Researcher: A loop glutamine stands out at this site on the DUF3805 domain-containing protein from Chitinophagaceae. The binder is an antibody Fv, numbered sequentially along each chain.

The target sequence is: MSQIKLISYISQSATFKILYPKDFILNEDEDGIVTITSPITYSNLTLSGYHGNIEIDEKVLTEFFEDATEAYIPISPTTKDITTDRLYIEQAFKQDNINWIWWAVAKENQIIMISVNSEDELSEEDYNLYRYMIDQIEIYPAEFED

The starting design is: VH: QVQLQESGPGLVAPSQSLSITCTVSGFSFTGSVMNWVRQPPGKGLEWLGMIWTNGTIYYNSALKSRLSISKDNSKSQVFLKMNSLHTDDTARYYCARLQLGFFFYWGQGTTVTVSS VL: DIVLTQSPASLSASVGETVTITCRASGNTENVLAWYQQKQGKSPQLLVYYADDLEDGVPSRFSGSGSGTQYSLKINSLQPDDFGSYYCQHSDYKSVTFGGGTKLEIK

Modelled complex:
């Protein structure tokens, strides 16, 4: 955290803003999937936005998260956090000897699915960096459309 | 390699509309956030609006009622229309690509003169 | 929306001098701040992005600095080719803002 210069990126569909370390490598593909890669650990943080025509509550977000992570083997309980600003789900998984952490954050009709993967278990410092980046995500409004 | 080229009407009468086309090559147009910026003679840069990849559009709030931005992904073109022209709308009009929050590439601009 | 106040509006200096142009923002830009050079009759060209990163091909005598609401562009050892106008810029998801510009004239 100290000595790390954070810079901001706004997704090309104006769905969210994320702060990330300047020396990390960011790419957004044609489908709007943002990938941020550590040049040191080669861990990959991936973000995808989804929106619907209803407001996302805890039940909807939980079902979405469970569907999205169905193929992964859980290695932790689910952590949930509900604030006045947004909903938050986190769970750690294993898949093919790769460590994964998945998050889902939601505000209004927007869901941002976030994952990190690494061959080695994340250090506490690396986890705290990614958690900080997720806590600072700004989710932008989208129209509720049919 | 990378090119943005504006094409506009040149001379337009007051109260009429202008339409400007920006044609793009050398990068992925569908993945690009396109902007319009103008500059009156001897004055500074004025942002007019932008269109995000999902089609969401934001305009300069002072000009919003007179502006329309659209694009055609199949032709790699972005369009600006401005209605109810006044002589104060005389300017060089630029298209530019927003990357990381900044304009790494600008067109050459096209001058539009509003005069009777 | 963030307003950028750029100073001075115009500046005359001699070749070899060092000049500094400032840009004050009405709110925190989170270092999403750029400097552009515009030579007479040409399109703007990016000099600095993220407050202090030099664009490829920009001479090292140019430097950006600042954070939060206060930013500066410094030109060391001013050259005749540096004549022109300079603009700071900020953006967020719904708007882009330019400073009012600084016209740099070489004596």
């Amino acid at each position: 955290m100290s000595q790390i210069k954070l810079i901001s990126y706004i997704s090309q569909s104006a769905t969210f803003k994320i702060l990330y370390p300047k020396d990390f490598i960011l790419n957004e593909d044609e489908d709007g999937i943002v990938t941020i890669t550590s040049p040191i650990t080669y861990s990959n943080l991936t973000l995808s936005g989804y929106h619907g025509n209803i407001e996302i509550d805890e039940k909807v977000l939980t079902e979405f998260f469970e569907d999205a992570t169905e193929a992964y083997i859980p290695i932790s309980p689910t952590t949930k956090d509900i604030t006045t600003d947004r909903l938050y789900i986190e769970q750690a998984f294993k898949q093919d000897n790769i460590n994964w952490i998945w998050w889902a954050v939601a505000k209004e009709n927007q869901i941002i699915m976030i994952s990190v993967n690494s061959e080695d278990e994340l250090s506490e410092e690396d986890y705290n960096l990614y958690r900080y980046m997720i806590d600072q995500i700004e989710i932008y409004p989208a129209e509720f459309e049919d | 390699q990378v090119q943005l080229q504006e094409s506009g009407p040149g001379l337009v009468a007051p109260s009429q509309s202008l339409s400007i086309t920006c044609t793009v090559s050398g990068f992925s147009f569908t993945g690009s956030v396109m902007n319009w910026v103008r500059q009156p003679p001897g004055k500074g840069l004025e942002w007019l609006g932008m269109i995000w990849t999902n089609g969401t559009i934001y305009y300069n709030s002072a000009l919003k009622s007179r502006l329309s931005i659209s694009k055609d992904n199949s032709k790699s073109q972005v369009f600006l229309k401005m209605n109810s022209l006044h002589t104060d709308d005389t300017a060089r009009y630029y298209c530019a690509r927003l990357q990381l929050g900044f304009f790494f590439y600008w067109g050459q601009g096209t001058t539009v003169t509003v005069s009777s | 929306d963030i307003v950028l106040t750029q100073s001075p509006a115009s500046l005359s200096a001699s070749v070899g001098e060092t000049v500094t142009i400032t840009c004050r923002a009405s709110g925190n830009t989170e270092n999403v701040l750029a400097w552009y050079q515009q030579k007479q009759g040409k399109s703007p060209q990016l000099l600095v992005y993220y407050a202090d990163d030099l664009e490829d091909g920009v001479p090292s005598r140019f430097s950006g600095s600042g954070s939060g609401t206060q930013y500066s562009l410094k030109i060391n050892s001013l050259q005749p080719d540096d004549f022109g106008s300079y603009y700071c810029q900020h953006s967020d998801y719904k708007s882009v803002t330019f400073g009012g510009g600084t016209k740099l004239e070489i004596k």

Modeller: That is target Gln12, which lies against heavy Val33, Trp52 and Thr53, while the light chain meets nearby strands and lysines. The structures are computed rather than measured, as is every verdict on whether binding rises, falls or holds. Each variant is compared with the template, the best design so far.

Researcher: What happens with heavy V33H and T53Y plus light Y93D?

Modeller: Predicted binding is far weaker, and the template stays. Heavy Thr53 in CDR-H2 normally hydrogen-bonds to the backbone of target Gln12 and Ser13, while light Tyr93 rests on target Ile10 and Tyr140. Rings may crowd the glutamine, and aspartate may suit that nonpolar patch poorly, but there is no reliable pose to check.

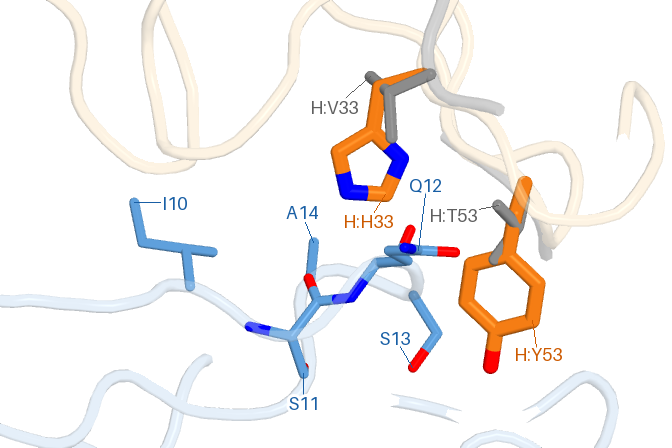
Heavy T53Y and V33H are overlaid on the template's pose near target Gln12 and Ser13, with old side chains gray, new ones orange and target residues blue. Only one of the repeated predictions is pictured each time, with dashes for its possible hydrogen bonds; the text goes by what most predictions agree on, which may be fewer bonds.

Researcher: And light V32Y, D52Y and D53Y?

Modeller: This variant ranks far lower. In the template's CDR-L2, light Asp52 forms salt bridges with target Lys5 and Lys22, and light Asp53 with Lys22. Tyrosines remove those charges, and may be too bulky where light Val32 grazes target Ser8. No dependable pose emerges, so both reasons are inferences.

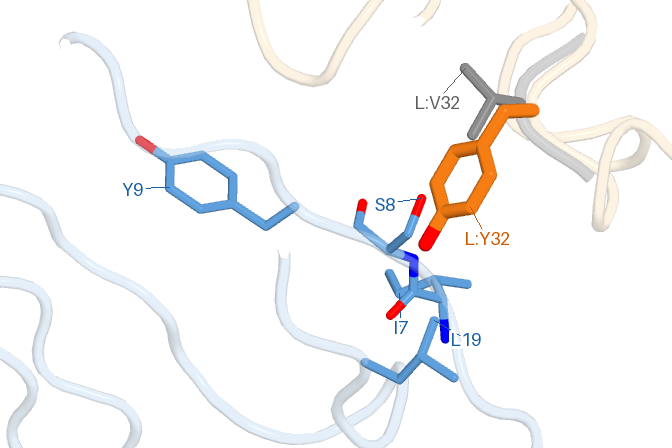
Light V32Y is overlaid on the template's pose near target Ile7, Ser8 and Tyr9.

Researcher: What about heavy G31S with light Y93R?

Modeller: It far outperforms the template in silico and takes its place. In CDR-L3, light Arg93 keeps the tyrosine's contact with target Tyr140 but gives up Ile10. In CDR-H1, heavy Ser31 brushes target Glu30 as well as Gln12. Elsewhere, light Glu30 gains a hydrogen bond to target Ser8. These small shifts hardly explain so large a gain, and neither replacement can be credited alone.

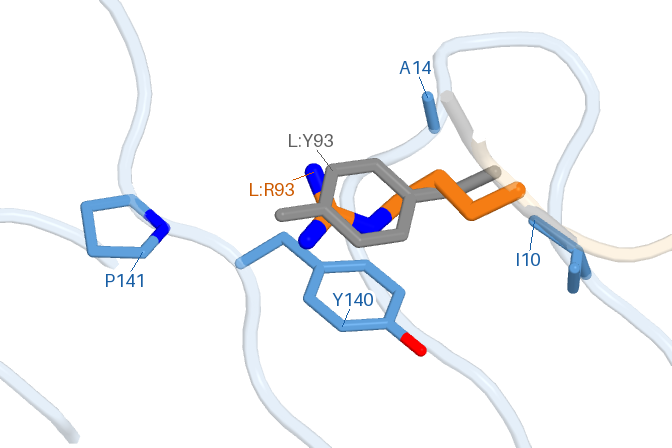
Light Y93R is shown with target Ile10, Ala14 and Tyr140.

Researcher: How do light E30D and R93Y fare?

Modeller: They are far inferior by the score. Light Asp30 in CDR-L1 keeps the salt bridge to target Lys17 but loses the contacts with Ser8 and Leu19, plausibly because it is shorter than glutamate. It also sits near the like charge of target Glu138. Light Tyr93 covers target Ile10, Tyr140 and Pro141, though removing the arginine may still contribute to the loss.

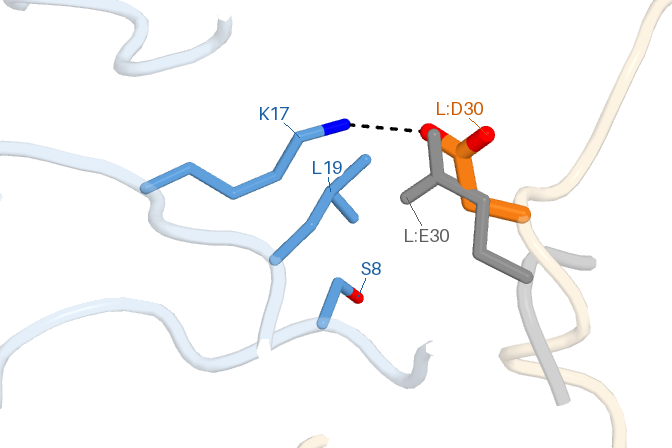
Light E30D is shown with target Ser8, Lys17 and Leu19.

Researcher: What do heavy S31D and L100G do?

Modeller: Predicted binding is about the same, so the template stands. Heavy Asp31 lies more fully against target Glu30, while heavy Ser28 loses its contact there. In CDR-H3, glycine only skims target Tyr9, against which leucine sits. Either that packing matters little or the replacements offset each other.

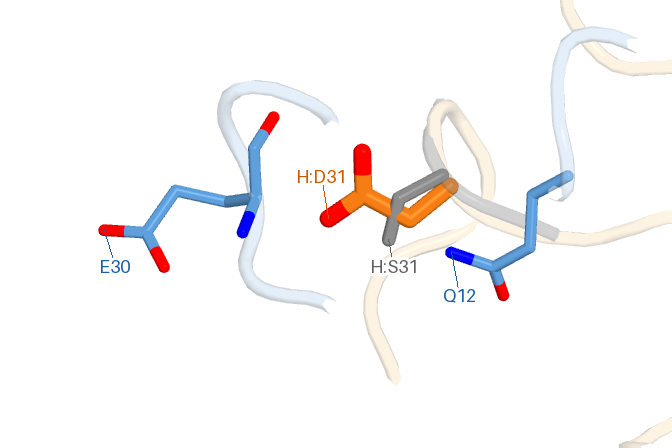
Heavy S31D appears beside target Gln12 and Glu30.

Researcher: And heavy W52Y, T56I and L100K with light A51G?

Modeller: This ranks higher and becomes the template. Heavy Tyr52 keeps the tryptophan's contacts with target Ile10, Gln12 and Ala14, and adds Ser13. Heavy Lys100 still lies on target Tyr9 and reaches Leu26, hydrogen-bonding to its backbone. Heavy Ile56 now grazes target Ser13, and light position 51 stays out of contact. The gain belongs to the group.

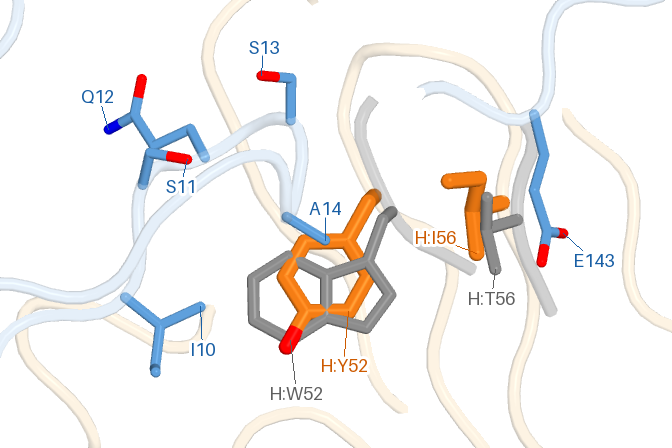
Heavy W52Y and T56I are shown with target Ile10 through Ala14 and Glu143.

Researcher: What of heavy Y52R with light E30G and Y50F?

Modeller: It underperforms badly in silico, with no trustworthy pose. Arginine replaces the ring against the target's Gln12 loop, glycine cannot pair with target Lys17, and phenylalanine lacks the hydroxyl to bond with target Tyr20. Their separate costs cannot be read from this variant.

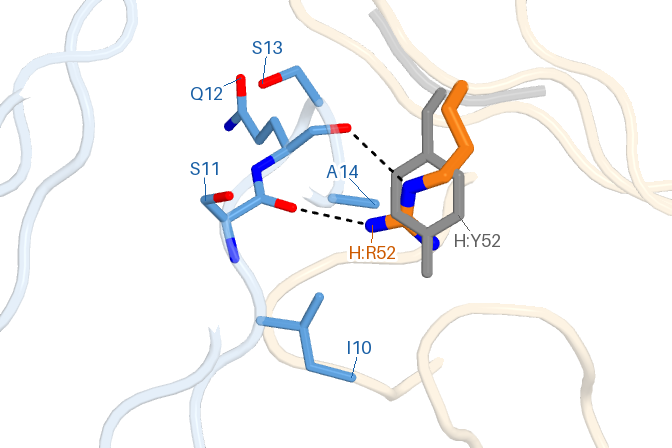
Heavy Y52R appears with target Ile10 through Ala14.

Researcher: How about heavy S31G and light E30N?

Modeller: Predicted binding is weaker. Light Asn30 touches target Leu19 and bonds to Ser8 backbone to backbone, but loses the salt bridge to Lys17, which light Asp92 picks up. Heavy Gly31 trades contact with target Glu30 for a backbone hydrogen bond to Gln12. The lost charge may matter, though so may the lost serine.

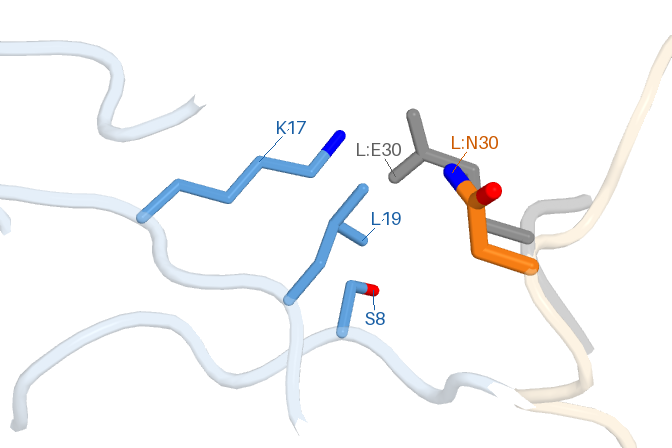
Light E30N is drawn with target Ser8, Lys17 and Leu19.

Researcher: What does heavy Y58F do alone?

Modeller: It is superior by the score and joins the template. Neither ring at this CDR-H2 position makes lasting contact with the target. Elsewhere, light Asn31 gains packing against target Ile7, and heavy Ser28 loses a hydrogen bond to target Glu30. Removing the hydroxyl earns the credit, but the contacts do not show why.

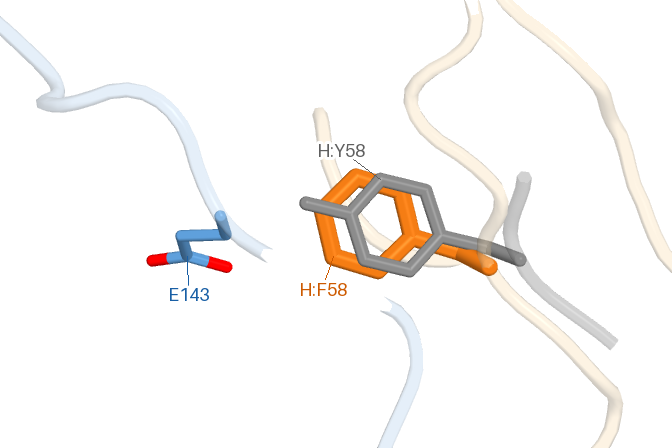
Heavy Y58F is shown with target Glu143.

Researcher: And heavy I56Y and K100L with light N31E and K94H?

Modeller: That variant ranks lower. Light Glu31 stays against target Lys5 and Ile7 but loses asparagine's hydrogen bond to the Leu6 backbone, perhaps because a carboxylate cannot donate one. Heavy Leu100 gives up target Leu26, heavy Tyr56 engages target Ala142 and Glu143, and light position 94 remains out of contact. No single cause is isolated.

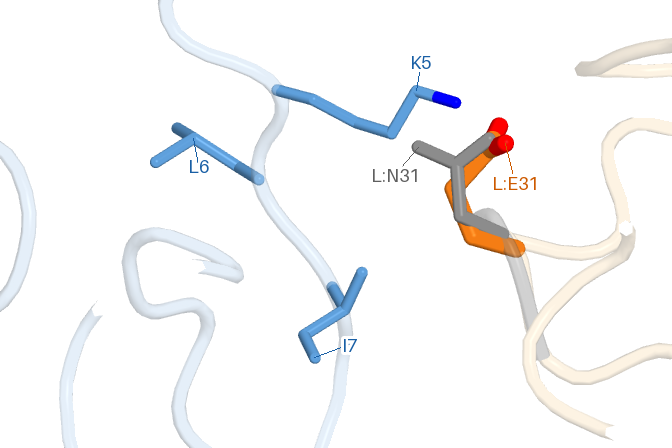
Light N31E appears with target Lys5, Leu6 and Ile7.

Researcher: What follows from heavy T53L and light D92M?

Modeller: The pair underperforms in silico. Heavy Leu53 keeps the packing and backbone pairing with target Gln12, but lacks threonine's hydroxyl for bonding to that backbone, a plausible cost. Light Met92 also loses aspartate's faint contact with target Ile10.

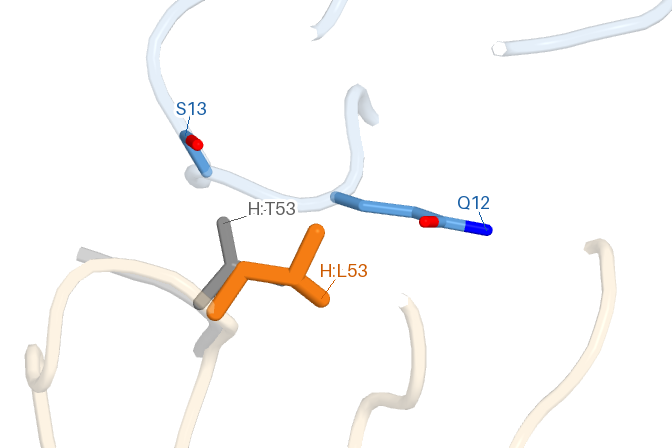
Heavy T53L is drawn beside target Gln12 and Ser13.

Researcher: How do heavy Y52R and T53G fare with light E30N?

Modeller: Predicted binding is much weaker, and the variant cannot be placed with confidence. It removes the ring and hydroxyl holding the target's Gln12 loop, along with the charge facing target Lys17, so both chains probably lose their footing.

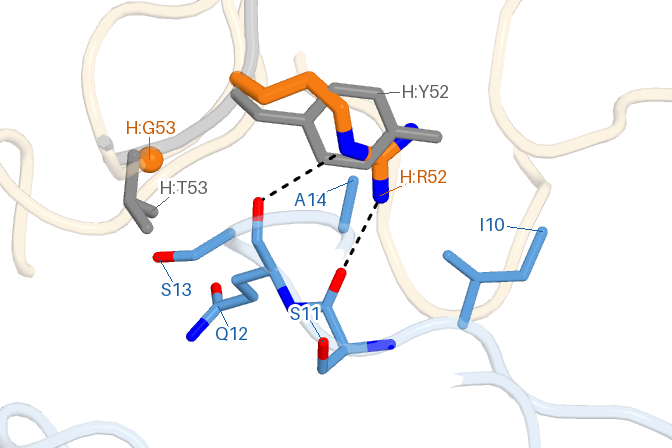
Heavy Y52R and T53G are shown with target Ile10 through Ala14.

Researcher: And heavy Y52L with light V32Y?

Modeller: By the score it is far inferior, and its pose is uncertain. Leucine may cover target Ile10 and the adjoining loop less well than a flat ring. Tyrosine may crowd target Ser8, where light Val32 sits in the template.

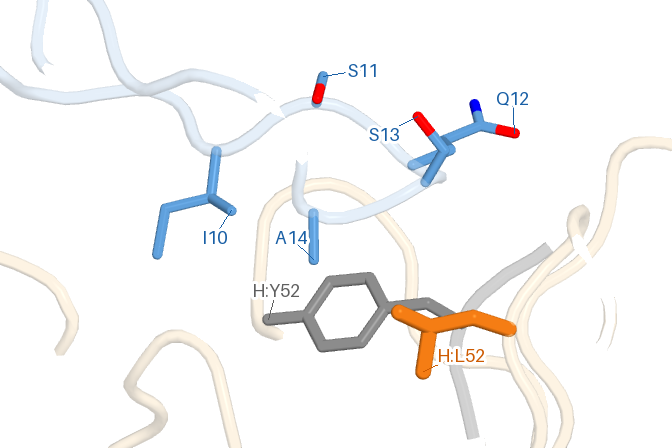
Heavy Y52L appears with target Ile10 through Ala14.

Researcher: What about heavy N54S and K100L with light Y50F?

Modeller: Predicted binding is stronger, making this the template. Heavy Ser54 keeps asparagine's packing and hydrogen bond at target Ser13. Heavy Leu100 retains target Tyr9 but loses Leu26, and light Phe50 retains target Ile7 but loses the bond to Tyr20. Those lost contacts therefore look dispensable here. Heavy Ser28 gains contact with target Glu30, but the improvement has no clear explanation.

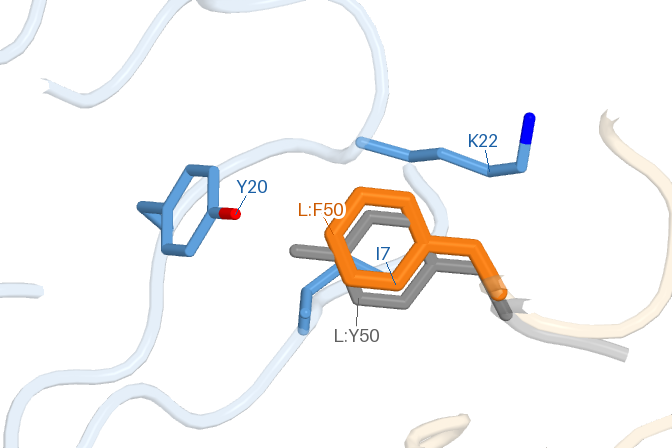
Light Y50F is shown with target Ile7, Tyr20 and Lys22.

Researcher: Which design is best overall?

Modeller: That one, which ranks far higher than the start and has a confidently predicted interface. It carries heavy G31S, W52Y, N54S, T56I and Y58F, with light Y50F, A51G and Y93R.

Its sequence is: VH: QVQLQESGPGLVAPSQSLSITCTVSGFSFTSSVMNWVRQPPGKGLEWLGMIYTSGIIFYNSALKSRLSISKDNSKSQVFLKMNSLHTDDTARYYCARLQLGFFFYWGQGTTVTVSS VL: DIVLTQSPASLSASVGETVTITCRASGNTENVLAWYQQKQGKSPQLLVYFGDDLEDGVPSRFSGSGSGTQYSLKINSLQPDDFGSYYCQHSDRKSVTFGGGTKLEIK

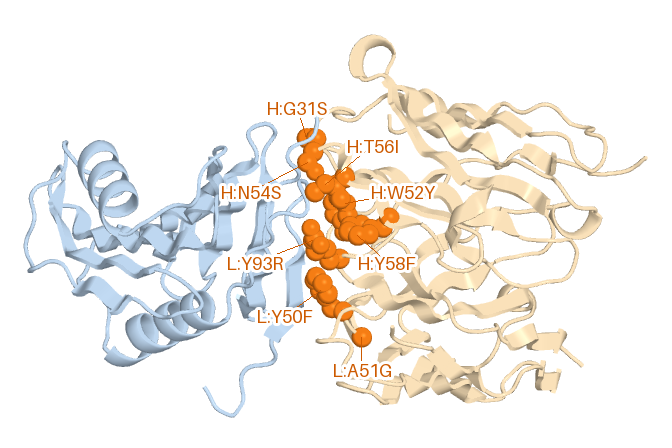
The final complex shows the target in pale blue, the binder in pale orange and side chains that differ from the start as orange spheres.

Researcher: So what does this target want from a binder?

Modeller: Around the target's Gln12 loop, the predictions favor an aromatic ring at heavy 52 and small hydroxyl-bearing residues: threonine at heavy 53 and serine at heavy 31 and 54. Phenylalanine is preferred to tyrosine at heavy 58, while heavy 100, facing target Tyr9, accepts leucine or lysine.

On the light chain, they favor Glu30 reaching target Ser8 and Lys17, Asn31 bonding to the target backbone, and a ring at 50 over target Ile7. They also favor light Asp52 and Asp53 opposite the target's lysines, and light Arg93 against target Tyr140.

They disfavor variants with arginine or leucine at heavy 52, added bulk at heavy 33, heavy 53 or light 32, a shorter or neutral residue at light 30, or loss of the CDR-L2 acids. Most of these preferences are inferred from combined replacements, since only heavy Y58F appears alone.